Substitutions in a nanobody against a Dictyostelium PH domain protein

The target sequence came from the PH domain-containing protein DDB_G0287875 of Dictyostelium discoideum: SKGKSGWLLRKRPGRYDKLYSVSKADKYLRLYENEDTDNDPLYELSLENSIIELKQDLHLQLTLGNSERYIFTHESESEIVSWAQELQATMN

The starting binder was a nanobody of 119 residues: AVQLQASGGGFVQPGGSLRLSCAASGFTFHSYEMGWFRQAPGKEREFVSDIDSSGRDIMYADSVKGRFTISRDNSKNTVYLQMNSLRAEDTATYYCARHDYKDDAMDIWGQGTQVTVSS

Folding the sequences together gives this model.
């Protein structure tokens, strides 16, 4: 996997939060407040033993090995599909 | 069976503190966002606070900001509400609830615990 960076929308009760998301070969998905990735991420999510599901409503469900669950989407269908493929490839 | 059991309510004087607990069973607690709501007699149930699965992303109603603190301990399948500087208007039955992302609504509710703030 070559990695991927870009904005994702994270679903929360009654809202979406825009997070700059970075996936690299180290099997972490890092979520940042903005594109300045020299700052500490808000989240470092280990993809080890995670489950990635792209639902029919184009929400990407990420369940971590510790059972924490995160829901993402994007305005572009091709973009959210690309994220699902990237994250699955990184886990392999 | 899926259950949420709230406890820790009671009688307290204005300015006092209480800590509510909500024990979950029958589902993968760590995967769900959780919330606290309250309802006084004759009023609609209102939002108090919520917390994401990780415990890091938290929202409060304006009326409780700075006085209440939500937290969760995923190893104990429990969400908490620390209530400080209590006022008479905080008198209500407090309910915990589990958020269902698909309908964007709370789908499982506890039976509630009574908090009464009176001198």
């Amino acid at each position: 996997s070559k990695g991927k960076s870009g904005w994702l929308l994270r679903k929360r009760p009654g809202r979406y939060d825009k997070l700059y998301s970075v996936s690299k070969a180290d099997k972490y998905l890092r979520l940042y407040e903005n594109e300045d990735t020299d700052n500490d991420p808000l989240y470092e999510l280990s993809l080890e033993n995670s489950i990635i599901e792209l639902k029919q409503d184009l929400h990407l469900q990420l369940t971590l090995g510790n059972s924490e669950r995160y829901i993402f989407t994007h305005e572009s269908e091709s973009e959210i599909v690309s994220w699902a493929q990237e994250l699955q490839a990184t886990m392999n | 069976a899926v259950q949420l059991q709230a406890s820790g309510g009671g009688f307290v004087q204005p300015g006092g503190s209480l800590r509510l607990s909500c024990a979950a069973s029958g589902f993968t607690f760590h995967s769900y966002e959780m919330g606290w709501f309250r309802q006084a007699p004759g009023k609609e149930r209102e939002f108090v606070s919520d917390i994401d699965s990780s415990g890091r992303d938290i929202m409060y109603a304006d009326s409780v900001k700075g006085r209440f603190t939500i937290s969760r301990d995923n190893s104990k399948n429990t969400v908490y509400l620390q209530m400080n500087s209590l006022r008479a208007e905080d008198t209500a039955t407090y309910y915990c609830a589990r958020h269902d992302y698909k309908d964007d609504a709370m789908d499982i509710w506890g039976q509630g615990t009574q908090v009464t703030v009176s001198s």

The site lay mostly along the target's strands. Acidic binder residues, chiefly in CDR2, faced a basic patch formed by the target's Arg10, Lys11, Arg12 and Arg15. CDR1 met the target's backbone around Asn66 and Ser67, while CDR3 reached its His59 and Ile71. Numbering here is sequential along each chain and follows no antibody scheme.

All structures and effects on binding came from computation, and none was measured in a laboratory. Each variant was built on the working design, the best so far, and compared with it.

Ser31Leu with Arg56Leu probably impaired binding severely, according to the prediction. The binder's Ser31 had hydrogen-bonded to the backbone of target Ser67, and its Arg56 had rested against target Tyr43. A leucine side chain cannot make that bond, but no reliable pose emerged, and neither substitution could be blamed individually.

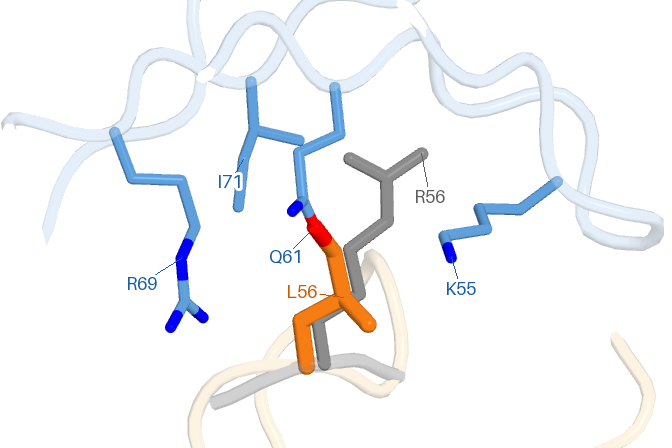
Arg56Leu, with the old binder overlaid on the new pose, the old side chain gray, the new one orange, and target Lys55, Gln61, Arg69 and Ile71 blue. Here and below, any dashes link polar atoms that lie close in one sampled model; the discussion ignores those that don't recur across predictions.

A quick look at Tyr32Phe suggested great harm to predicted binding. The binder's Tyr32 had only grazed target Arg69, yet without its hydroxyl the nanobody could not be placed with confidence. The contacts did not explain this.

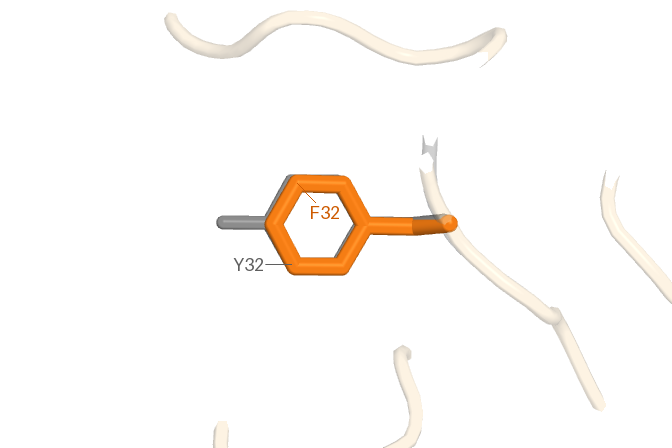
Tyr32Phe, with the old binder overlaid on the new pose and no target residue near enough to draw.

With Met59Glu and Tyr101Trp, the modelled association seemed to improve. In CDR2, methionine had just brushed target Arg15, whereas glutamate formed a salt bridge with it. In CDR3, tryptophan kept tyrosine's packing against target His59 and Ile71, extended it to Lys55 and hydrogen-bonded to Gln61. Either the charge pairing or the broader ring could have helped, and both entered the working design.

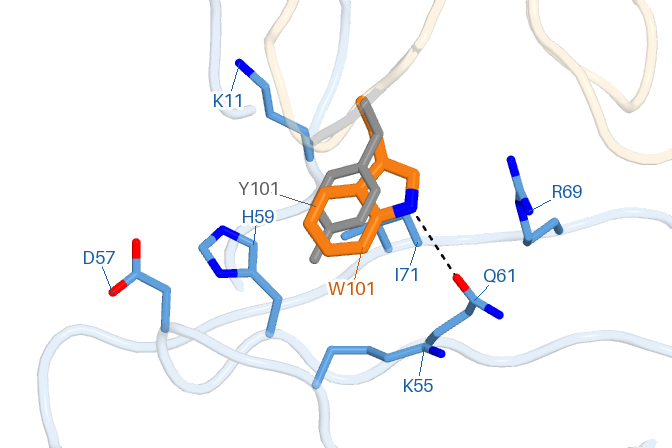
Tyr101Trp among target residues including Lys55, His59, Gln61 and Ile71.

By the model's reckoning, the Asp57Asn variant was a far weaker binder than the working design. The binder's Asp57 had formed salt bridges with target Arg10, Arg12 and Arg15. Asparagine, similar in shape but neutral, gave no dependable pose, suggesting that the charge mattered despite the target's Asp17 nearby.

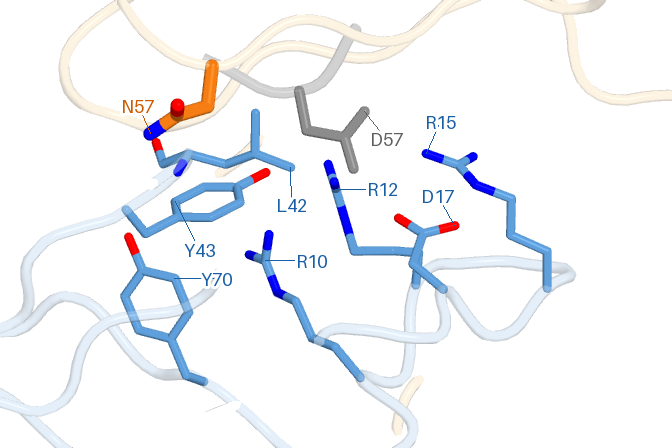
Asp57Asn with target Arg10, Arg12, Arg15 and Asp17.

Asp52Val probably weakened binding sharply, as modelled. This CDR2 aspartate had paired with target Arg10 and hydrogen-bonded to target Tyr43. Valine can do neither, which may be why the binder's placement became uncertain.

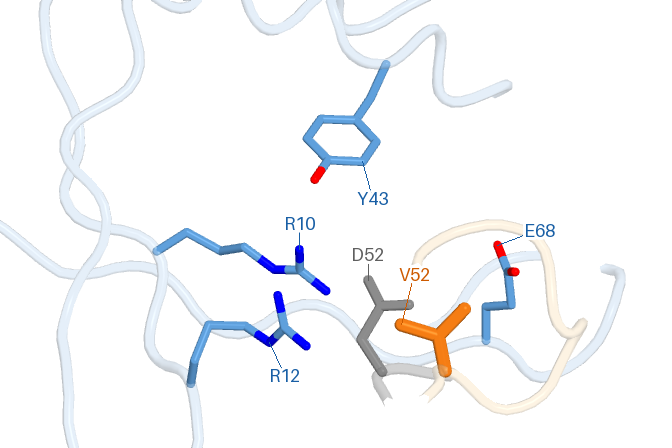
Asp52Val with target Arg10, Arg12, Tyr43 and Glu68.

On a quick reading, His30Asn seemed to help predicted binding, and it was carried forward. In CDR1, asparagine kept histidine's hydrogen bond to the backbone of target Asn66 and its contact with Ser67, but no longer packed against Asn66 or Glu68. A smaller polar residue may have fitted more easily, though no new contact accounted for the gain.

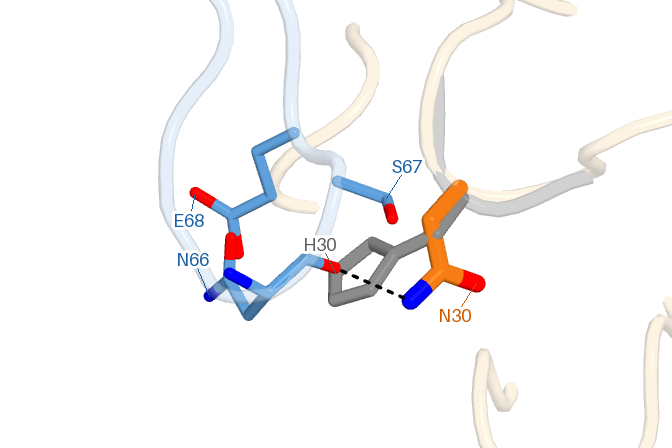
His30Asn with target Asn66, Ser67 and Glu68.

With Trp101Thr, the computed association seemed to deteriorate badly, leaving no trustworthy pose. Threonine was presumably too short to cover the target's Lys55, His59 and Ile71 or reach Gln61 as tryptophan had.

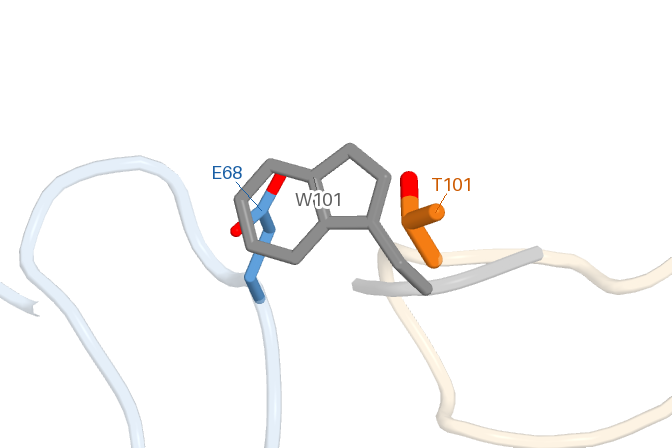
Trp101Thr with target Glu68, the old binder overlaid on the new pose.

The model rated the variant carrying Ser54Trp and Asp57Glu a much weaker binder than the working design, and could not settle its position. The binder's Ser54 had lain at the fringe of target Tyr43, Glu68 and Tyr70, where tryptophan may have been too bulky. Alternatively, the longer glutamate may have carried the charge at binder position 57 out of line with the target's arginines.

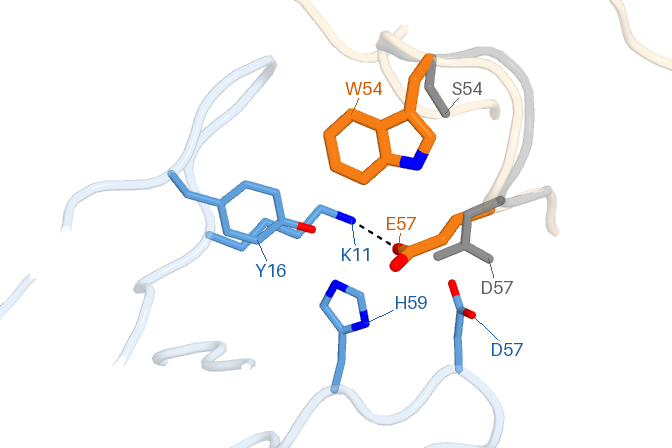
Asp57Glu and Ser54Trp with target Lys11, Tyr16, Asp57 and His59, the old binder overlaid on the new pose.

Together, Thr28Ser, His99Asp and Trp101Tyr probably impaired binding greatly, the prediction indicated. Binder position 28 still only skimmed target Ser67, and position 99 still lay against target Pro13. Tyrosine touched target Lys11 and Ile71 but gave up tryptophan's contacts with Lys55, His59 and Gln61. Elsewhere, the binder's Asp57 lost its backbone hydrogen bond to target Arg12, among other losses that could not be traced to one substitution.

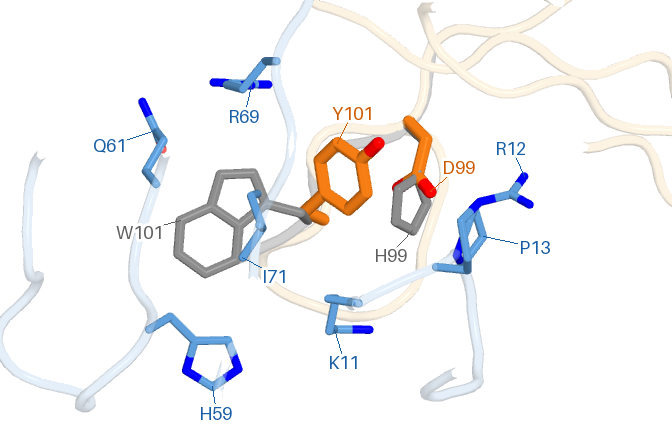
Trp101Tyr and His99Asp with target Lys11, Pro13, His59, Gln61 and Ile71.

A quick look at Asn30Trp pointed to a large loss of predicted binding. Asparagine and histidine had both hydrogen-bonded to the backbone of target Asn66. Tryptophan yielded no convincing complex, perhaps because its ring was too large to sit beside that loop.

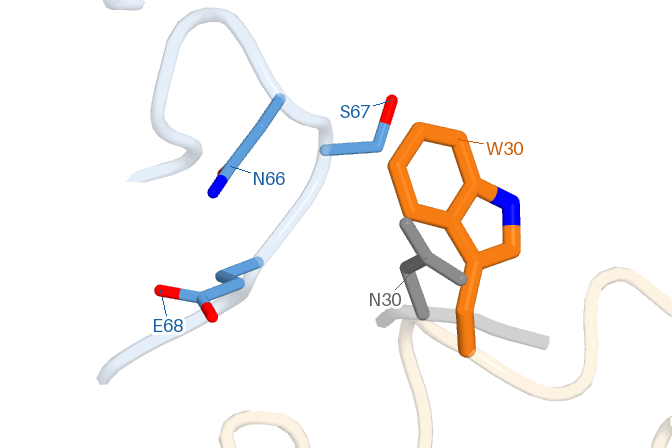
Asn30Trp with target Asn66, Ser67 and Glu68.

With Asp52Asn, the modelled association seemed to worsen greatly. The salt bridge to target Arg10 disappeared, and asparagine instead bonded to the backbone of target Leu42 and leaned on Tyr43. The binder shifted, its Glu33 taking up target Arg10 while its Asn30 and Ser31 lost hydrogen bonds to target Asn66 and Ser67. Taken with the valine result, this implied that position 52 needed its charge.

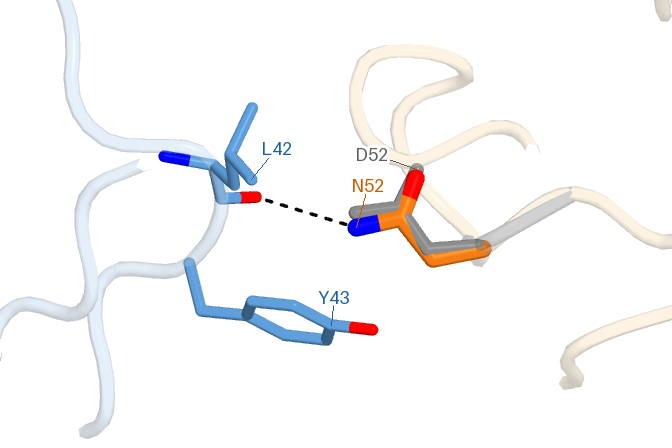
Asp52Asn with target Leu42 and Tyr43, the old binder overlaid on the new pose.

By the model's estimate, the variant with Glu33Gln, His99Tyr and Met106Phe was a stronger binder than the working design, and replaced it. Glutamine traded a salt bridge with target Arg12 for hydrogen bonds to that residue and the backbone of target Lys11. In CDR3, tyrosine kept histidine's contact with target Pro13 and added Arg12, while phenylalanine reached Pro13 where methionine had made no lasting contact. Aromatic rings pack well against proline, a plausible benefit, although no substitution here was tested alone.

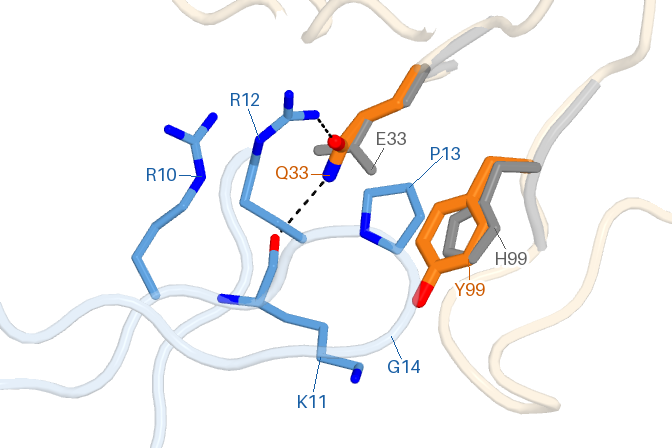
Glu33Gln and His99Tyr with target Arg10 through Gly14.

Asp57Val, Glu59Trp and Trp101Gly together probably damaged binding heavily, as computed, and no credible pose remained. They removed two acids that had paired with the target's arginines, along with the ring that had covered its His59 and Ile71. Any of these losses might have sufficed.

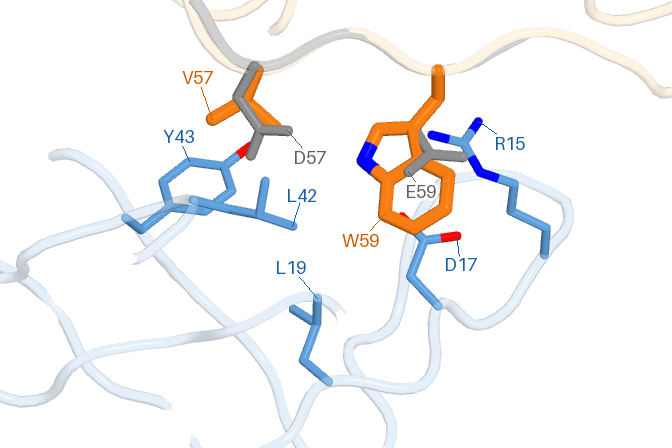
Asp57Val and Glu59Trp with target Arg15, Asp17, Leu19, Leu42 and Tyr43, the old binder overlaid on the new pose.

In brief, Ile51Lys with Tyr99Leu and Trp101His seemed to hurt predicted binding badly, leaving the pose unresolved. The binder's Ile51 had scarcely met target Arg12, whereas its Tyr99 had lain against target Arg12 and Pro13, and its Trp101 against Lys55, His59 and Ile71. Reduced aromatic packing was a possible cause, as was a lysine placed near a basic surface.

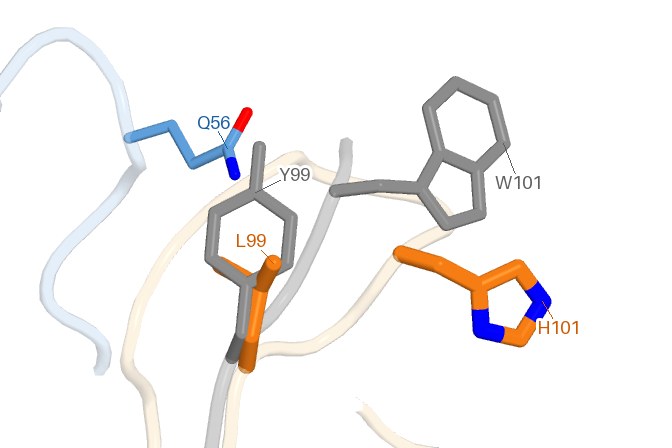
Trp101His and Tyr99Leu with target Gln56, the old binder overlaid on the new pose.

The best design overall carried His30Asn, Glu33Gln, Met59Glu, His99Tyr, Tyr101Trp and Met106Phe, ranked far above the start and had a confidently predicted interface: AVQLQASGGGFVQPGGSLRLSCAASGFTFNSYQMGWFRQAPGKEREFVSDIDSSGRDIEYADSVKGRFTISRDNSKNTVYLQMNSLRAEDTATYYCARYDWKDDAFDIWGQGTQVTVSS

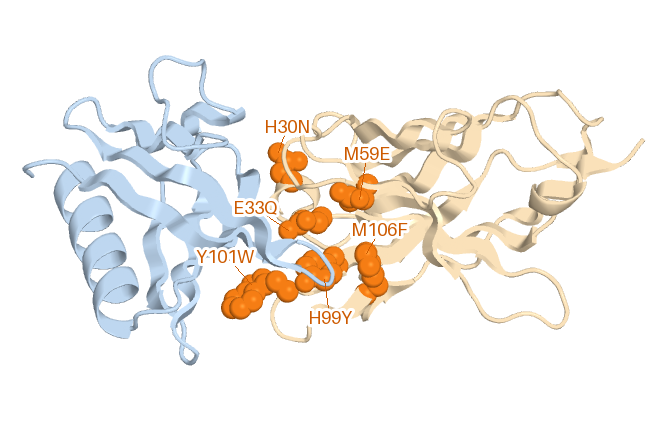
The whole final complex, with the target pale blue, the binder pale orange and side chains that differ from the start as orange spheres.

Against this target, the predictions favored an acidic CDR2 facing the target's Arg10, Arg12 and Arg15. The evidence was clearest for the binder's Asp52 and Asp57, with its Asp50 and Glu59 adding salt bridges. They also favored an aromatic CDR3, with Trp101 over target His59 and Ile71 and, less certainly, Tyr99 and Phe106 around target Pro13. In CDR1 they preferred compact polar residues that bonded to the target's backbone, namely Asn30, Ser31 and Gln33, with tyrosine kept at position 32. The changes to avoid in the binder were neutralizing position 52 or 57, putting a small side chain at 101, crowding position 30 and removing the hydroxyl of Tyr32.